Biochemist: A methionine stands out at this site, on a strand near several glutamates. The target is a thioesterase superfamily protein from Gammaproteobacteria: MMSDAAMSWEAVLKVCHEKGDFQPFIEKIPYARLLGIQVVRMGEEILFKLPAKESNIGNPTLPAIHGGVLGGFVEHAAIVHVMMLREHASFPRIIDLSIDYLSAGHFRDTYAECRILRLGRRIANVSVDAWQTSRARPIATARAHMLLE

The starting design is a 92-residue minibinder: MTAREEFEEFLKRLEGVSRNGSEAEKIREQARRLGAEYSLEEVETFLVVLEVAYARQAERTDDPEELERMREVYEAVMSELRKAIEAKEAAQ

A model of the two together, with the target as the first chain:
């Protein structure tokens, strides 16, 4: 078999749903792969992890994660979470993404959890909290609206 | 049994213990063993998942007395995992 790059994302996603492991799907998304985004799935919990990497640092003085990297992380967490819940879907298109940056993201792992506010046939509305040291003290929050068709 | 599978079973048991209040010392002992048995990275992941699981269960619980019991049990478990993380970091 050729590399995973030869398979369509639809084929990869189907296998991910069959096996319950969505890391291969995340890695089909070029920007998510570039950032190193991981999915953590244990019990009822679905989380996303942005590993600490020097390439993701925007302010070297602190150091602090680039705001655009954190924005991309929460955006992709929302997308992947929706795709984990839908077996036969077109790739979502973001209609609107609103992000509140609450505090600087330091050079350490960052986590995100999604909350599905609405999931219809054509539209999804998802909120995302991102944090580093405490789930109760997010460093960013976001709301995403997506077209699913 | 994998680390993930053992922790998933632990989470399920913890939920039951936190609602009933029984066997709290046994669940703390199990947390201590999990913290000692698995790697730093695995135990760090367990702690993060545990924080999220607690928040979910707390949102589903209206009774203030049940919330307080739940908080006490979850915090005791998280304390054991944090101790294990600190010990592993000191050994590096």
């Amino acid at each position: 078999m050729m590399s995973d790059a030869a398979m369509s994302w639809e084929a990869v996603l189907k296998v991910c749903h069959e096996k319950g492991d969505f890391q291969p799907f995340i890695e089909k998304i070029p920007y998510a792969r570039l950032l190193g985004i991981q999915v953590v799935r244990m019990g009822e919990e679905i989380l996303f992890k942005l590993p600490a990497k020097e390439s993701n640092i925007g302010n070297p003085t602190l150091p602090a994660i680039h705001g655009g990297v954190l924005g991309g992380f929460v955006e992709h967490a929302a997308i992947v979470h929706v795709m984990m819940l839908r077996e036969h879907a077109s790739f979502p298109r973001i209609i609107d993404l609103s992000i509140d940056y609450l505090s600087a993201g330091h050079f350490r792992d960052t986590y995100a959890e999604c909350r599905i506010l609405r999931l219809g046939r054509r539209i999804a509305n998802v909120s995302v909290d991102a944090w580093q040291t405490s789930r109760a003290r997010p460093i960013a929050t976001a709301r995403a609206h997506m077209l699913l068709e | 049994m994998t680390a993930r599978e053992e922790f998933e079973e632990f989470l399920k048991r913890l939920e039951g213990v936190s609602r009933n209040g029984s066997e709290a010392e046994k669940i703390r002992e199990q947390a201590r063993r999990l913290g000692a048995e698995y790697s730093l990275e695995e135990v760090e992941t367990f702690l993060v998942v545990l924080e999220v699981a607690y928040a979910r269960q707390a949102e589903r619980t209206d009774d203030p007395e049940e919330l307080e019991r739940m908080r006490e049990v979850y915090e005791a478990v998280m304390s054991e995992l944090r101790k294990a993380i600190e010990a592993k970091e000191a050994a590096q």

How do they meet?

Structural biologist: All structures and binding effects here are computed, with no experimental test. Binder helices 1 and 3 gather around that methionine, target Met42, using Phe7, Glu8, Thr45, Phe46 and Val49. Binder Arg56 forms salt bridges with target Glu44, Glu45 and Glu113, and binder Arg60 also pairs with that Glu44.

Biochemist: Does the binder do better with Val52Ile and Arg56Tyr?

Structural biologist: No, it is predicted to bind far worse. On helix 3, Val52 originally rests against target Leu47, Glu113, Trp131 and Arg135. Isoleucine adds bulk there, while tyrosine cannot replace Arg56's salt bridges. Either could hurt, but the variant has no reliable placement to inspect.

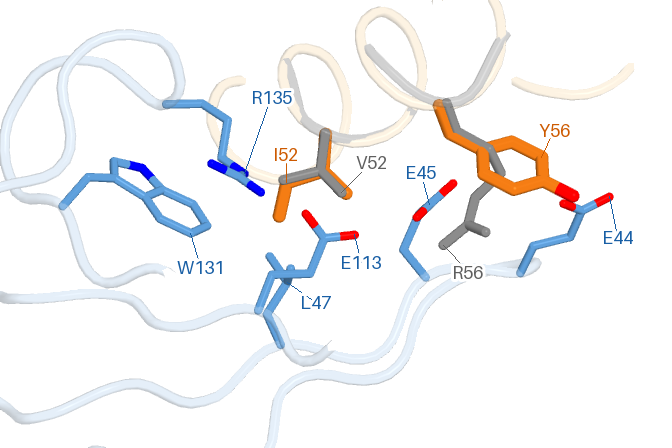
Val52Ile and Arg56Tyr overlaid on the earlier pose, with old side chains gray, new ones orange, and target residues, including Glu44, Glu45 and Leu47, blue. Here and below, any dashes link polar atoms that lie close in one sampled model; only those that persist from model to model count as bonds in the text.

Biochemist: What's the likely effect of Arg4Trp with Val49Ile?

Structural biologist: A large predicted loss in binding. On helix 1, Arg4 hydrogen-bonds to the backbone of target Arg41, whereas tryptophan just leans on Met42. Binder position 49 keeps target Met42 but trades Glu45 for Leu47, which binder Val52 stops touching. The lost hydrogen bond may matter, though the edits aren't separated.

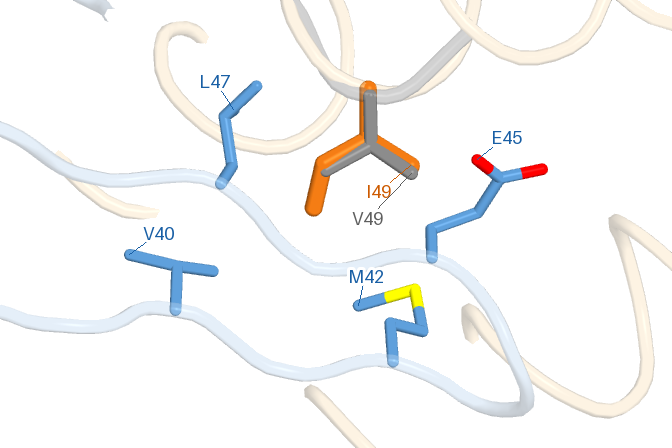
Val49Ile beside target Val40, Met42, Glu45 and Leu47.

Biochemist: How do Val49Met and Glu51Lys affect the favourability of binding?

Structural biologist: It goes down in the prediction. Methionine loses Val49's hold on target Met42 and Glu45. Binder Glu51 only grazes the region around target Arg135, but lysine meets Leu47 and pairs with Glu45 and Glu113. The binder sits differently, perhaps drawn over by the new positive charge.

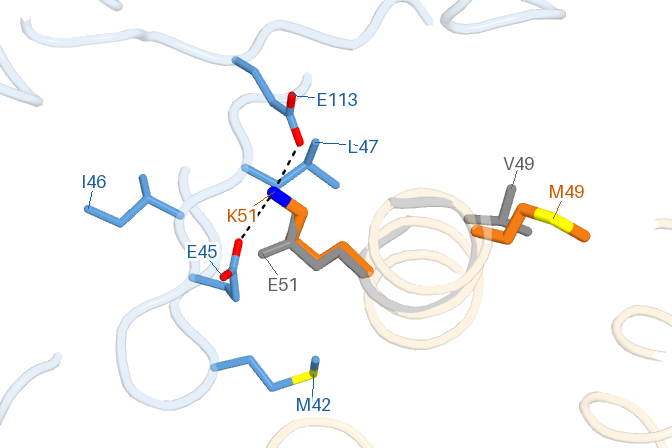
Val49Met and Glu51Lys near target Met42, Glu45 and Glu113, with the old binder overlaid on the new pose.

Biochemist: Is Arg4Lys with Val52Ala an improvement or a regression?

Structural biologist: A predicted improvement, and both edits enter the baseline. Lys4 keeps the hydrogen bond to target Arg41 and adds packing against Met42. Ala52 retains only target Leu47 from valine's contacts. A smaller residue may let helix 3 settle more comfortably, but either edit could supply the gain.

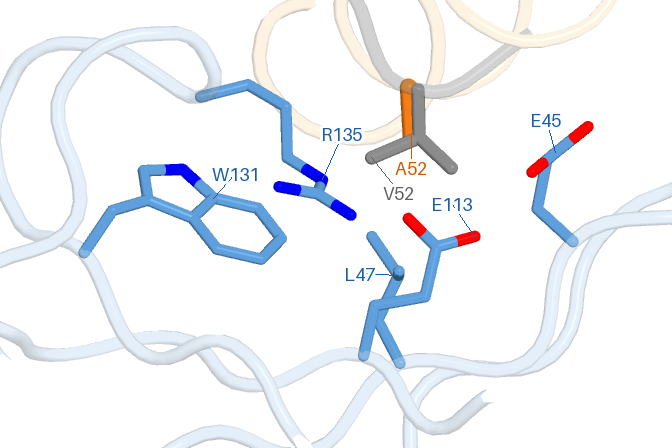
Val52Ala with target Leu47, Glu113, Trp131 and Arg135.

Biochemist: Suppose I claim Glu8Asp with Glu51Lys beats the baseline. Do you agree?

Structural biologist: I disagree; modelled binding is far worse. In this baseline, binder Glu51 lies against target Ser134 and Arg135, hydrogen-bonding to the latter's backbone, whereas lysine finds no lasting partner. The shorter Asp8 keeps target Met42 and the backbone bond to Gly43, but no longer packs against that glycine. Binder Leu11 replaces Lys4 against Met42. Reversing the charge at 51 again accompanies a loss, which casts suspicion on it.

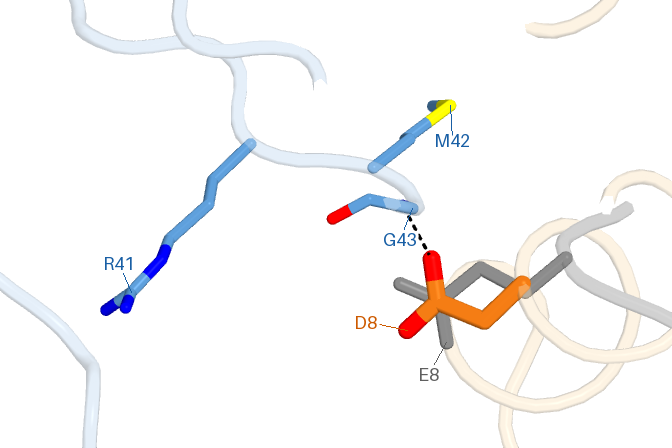
Glu8Asp beside target Arg41, Met42 and Gly43.

Biochemist: Is binding better with Phe46Asn and Arg56Gln?

Structural biologist: No, it is computed to be far worse, with no dependable pose. Binder Phe46 normally covers target Met42, and Arg56 engages the glutamate cluster. Neutral amides would presumably give up both hydrophobic cover and charge pairing.

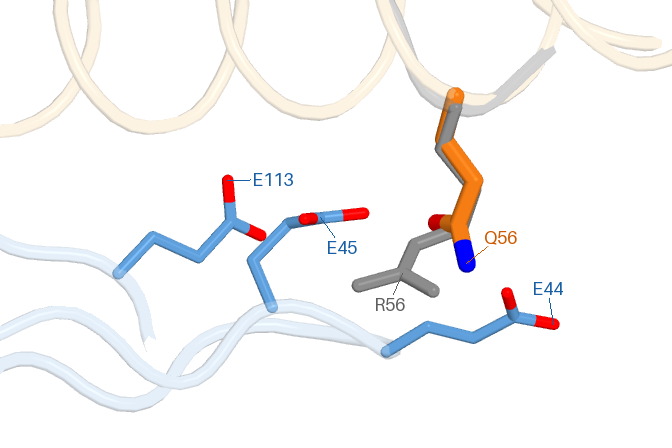
Arg56Gln overlaid on the earlier pose, near target Glu44, Glu45 and Glu113.

Biochemist: What should I expect from Arg56Tyr with Arg60Asn?

Structural biologist: A large predicted loss, again without a trustworthy pose. Both arginines facing the target's glutamates disappear. I infer that this acidic patch needs a positive partner, though each arginine's share is unresolved.

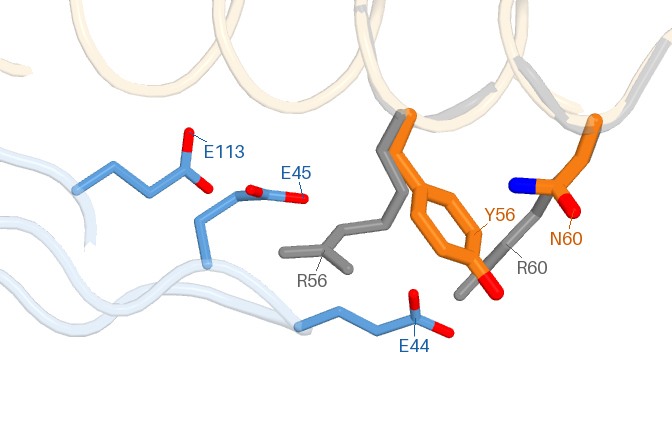
Arg56Tyr and Arg60Asn overlaid on the earlier pose, near target Glu44, Glu45 and Glu113.

Biochemist: How does favourability respond to Val49Ile with Arg60His?

Structural biologist: It is essentially unaffected in the model, so the baseline stays. Ile49 adds target Val40 and Leu47 to valine's contacts, and binder Val48 reaches Trp131. His60 loses the salt bridge to target Glu44. These changes may cancel, or both may be minor. Isoleucine's tolerance here hints that tryptophan is the problem in its earlier pairing.

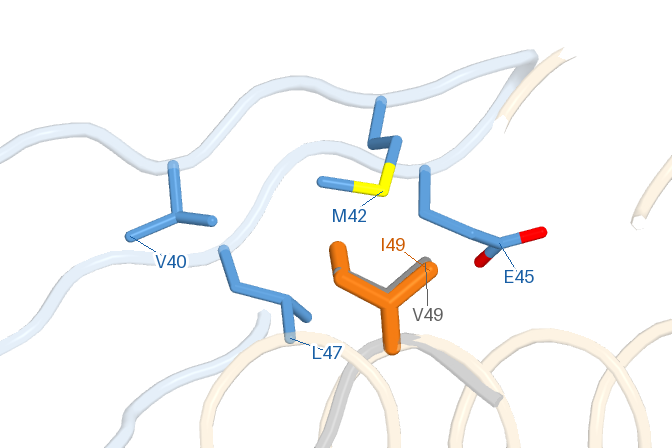
Val49Ile among target Val40, Met42, Glu45 and Leu47.

Biochemist: Is Ala52Gln with Arg60His a step forward or back?

Structural biologist: A long step back in predicted binding. Gln52 keeps target Leu47, adds Glu45 and Glu113, and hydrogen-bonds to the Ile46 backbone. Binder Val48 also gains Leu47, while His60 again loses the bridge. Since the previous trial tolerates histidine, I suspect that fitting in a long polar residue at 52 costs more than its contacts repay.

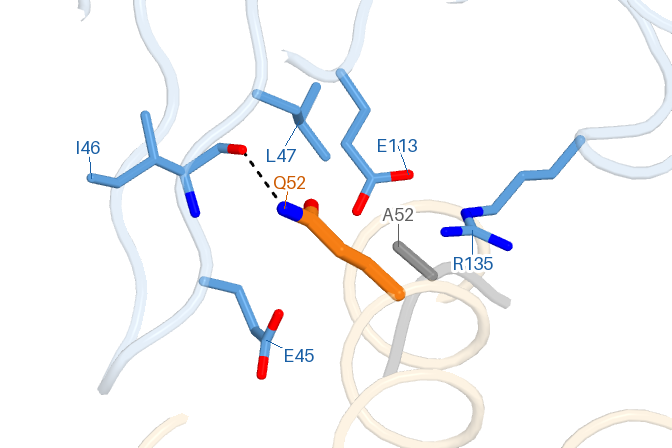
Ala52Gln with target Glu45, Ile46, Leu47 and Glu113.

Biochemist: Agree or disagree: Glu51Ile with Ala53Pro makes a better binder?

Structural biologist: Disagree; predicted binding is far worse, and no convincing pose emerges. Isoleucine's side chain cannot reproduce Glu51's hydrogen bond to target Arg135. Binder Ala53 rests on target Glu45 from within helix 3, which proline would probably distort.

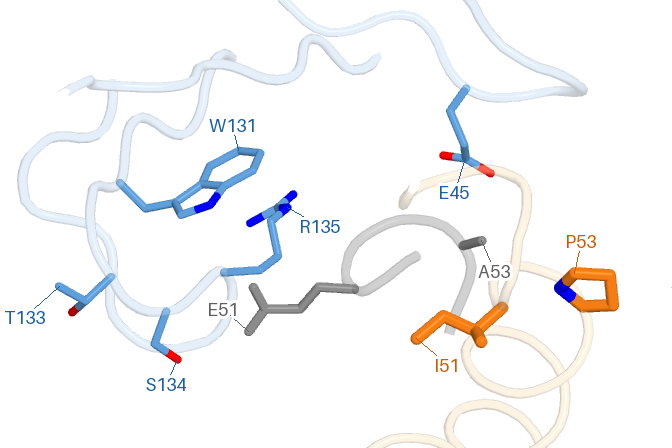
Glu51Ile and Ala53Pro overlaid on the earlier pose, near target Glu45, Ser134 and Arg135.

Biochemist: Does it bind better with Glu8Met and Val48Tyr?

Structural biologist: No, the prediction is about the same, and neither is kept. Met8 holds target Met42 but loses Gly43 and its hydrogen bond. Tyr48 extends from target Tyr111 to Leu47 and Trp131, and bonds to the Thr133 backbone. The binder's own Glu44 gains Tyr111, and its Val49 takes over Leu47 from Ala52. Gains on helix 3 may offset the loss on helix 1.

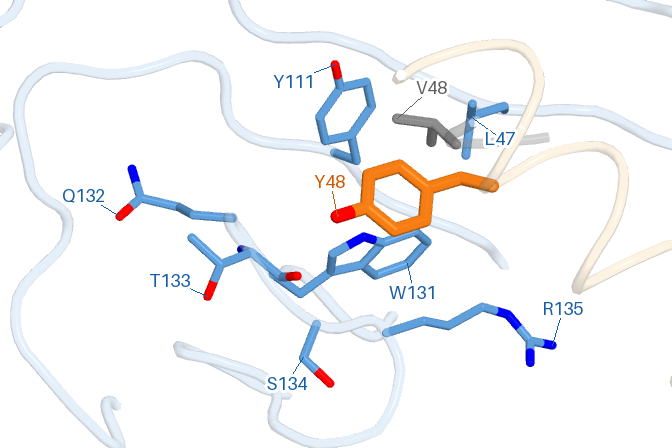
Val48Tyr with target Leu47, Tyr111, Trp131 and Thr133.

Biochemist: What's the likely effect of Lys4Arg with Ala52Ser?

Structural biologist: No real change is predicted, so the baseline stands. Arg4 keeps the bond to target Arg41 but leaves Met42. Ser52 retains target Leu47 and hydrogen-bonds to Glu45 and Glu113. A small hydroxyl seems to fit, though its bonds may merely replace those to water.

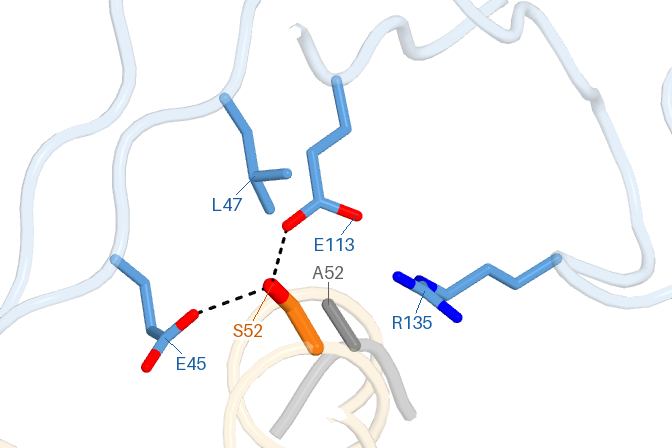
Ala52Ser beside target Glu45, Leu47 and Glu113.

Biochemist: How do Glu8Lys and Phe46Gly affect favourability?

Structural biologist: It falls sharply in the model. Lys8 still touches target Met42 and Gly43 but loses the backbone hydrogen bond, and Gly46 hardly reaches Met42, although binder Thr45 now does. Binder Lys4 loses its bond to target Arg41, while target Glu44 loses Arg56's packing and Arg60's bridge. Glycine may also loosen the helix, but either edit could be responsible.

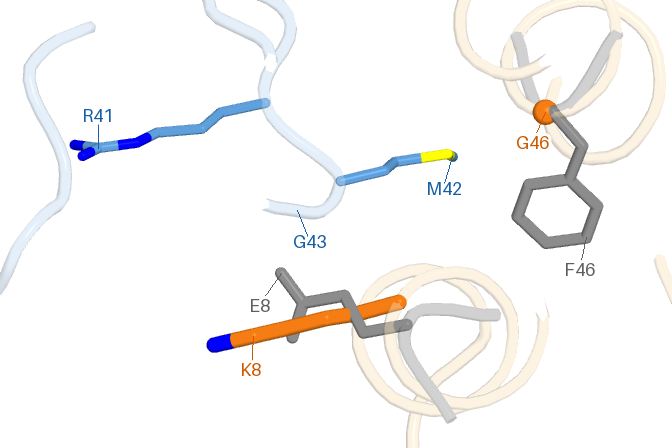
Glu8Lys and Phe46Gly around target Arg41, Met42 and Gly43.

Biochemist: Is Glu44Gly with Val48Ala an improvement or a regression?

Structural biologist: A predicted improvement, and both join the baseline. Binder Glu44 sits near target Asp109, so glycine removes a like-charge pairing, and its backbone hydrogen-bonds to target Tyr111. Ala48 still rests on that tyrosine. Binder Thr45 gains hydrogen bonds to target Lys49 and Tyr111, and binder Glu89 pairs with target Arg108, though Ala52 leaves Leu47. Less repulsion and less bulk may together allow a closer approach.

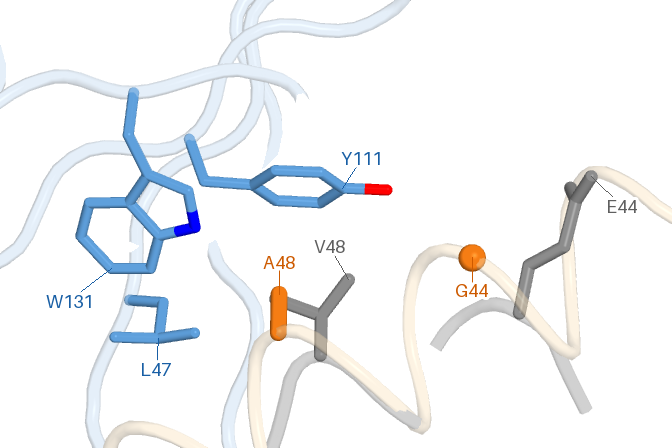
Glu44Gly and Val48Ala near target Leu47, Tyr111 and Trp131.

Biochemist: I claim Phe46Met with Ala52Thr beats that baseline. Do you agree?

Structural biologist: I disagree; computed binding is about equal, and neither is kept. Binder Met46 lacks phenylalanine's steady contact with target Met42, while Thr52 trades alanine's contact with target Glu45 for Leu47 and Glu113. The changes may balance, or the ring may be dispensable when a sizeable hydrophobic residue replaces it.

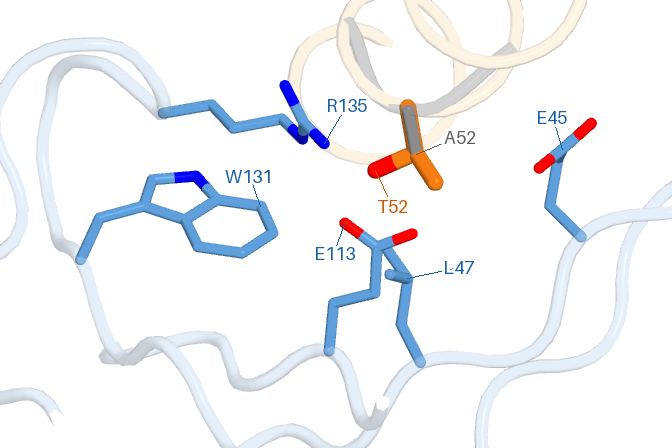
Ala52Thr among target Glu45, Leu47 and Glu113.

Biochemist: Which design comes out best?

Structural biologist: The one carrying Arg4Lys, Glu44Gly, Val48Ala and Val52Ala, predicted to bind far better than the start, with a confidently modelled interface: MTAKEEFEEFLKRLEGVSRNGSEAEKIREQARRLGAEYSLEEVGTFLAVLEAAYARQAERTDDPEELERMREVYEAVMSELRKAIEAKEAAQ

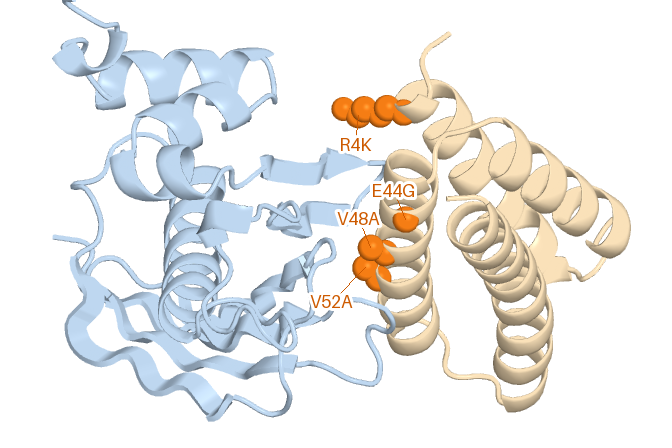
The final complex, with the target pale blue, the binder pale orange, and side chains that differ from the start as orange spheres.

Biochemist: So what does this target want from a binder?

Structural biologist: The predictions favour hydrophobic cover for target Met42, here from binder Phe7, Phe46 and Val49, with Lys4 and Glu8 hydrogen-bonding to the neighbouring target backbone. They favour arginine at binder 56 facing the glutamate cluster, while Arg60 looks more replaceable, and glutamate at 51 beside target Arg135. Small residues suit binder 52, and glycine at 44 with alanine at 48 suits the surface around target Tyr111 and Asp109.

They argue against neutralising binder 56, lysine at 51, isoleucine or glutamine at 52, asparagine or glycine at 46, and proline at 53. Because the edits come in pairs, each of these preferences remains an inference.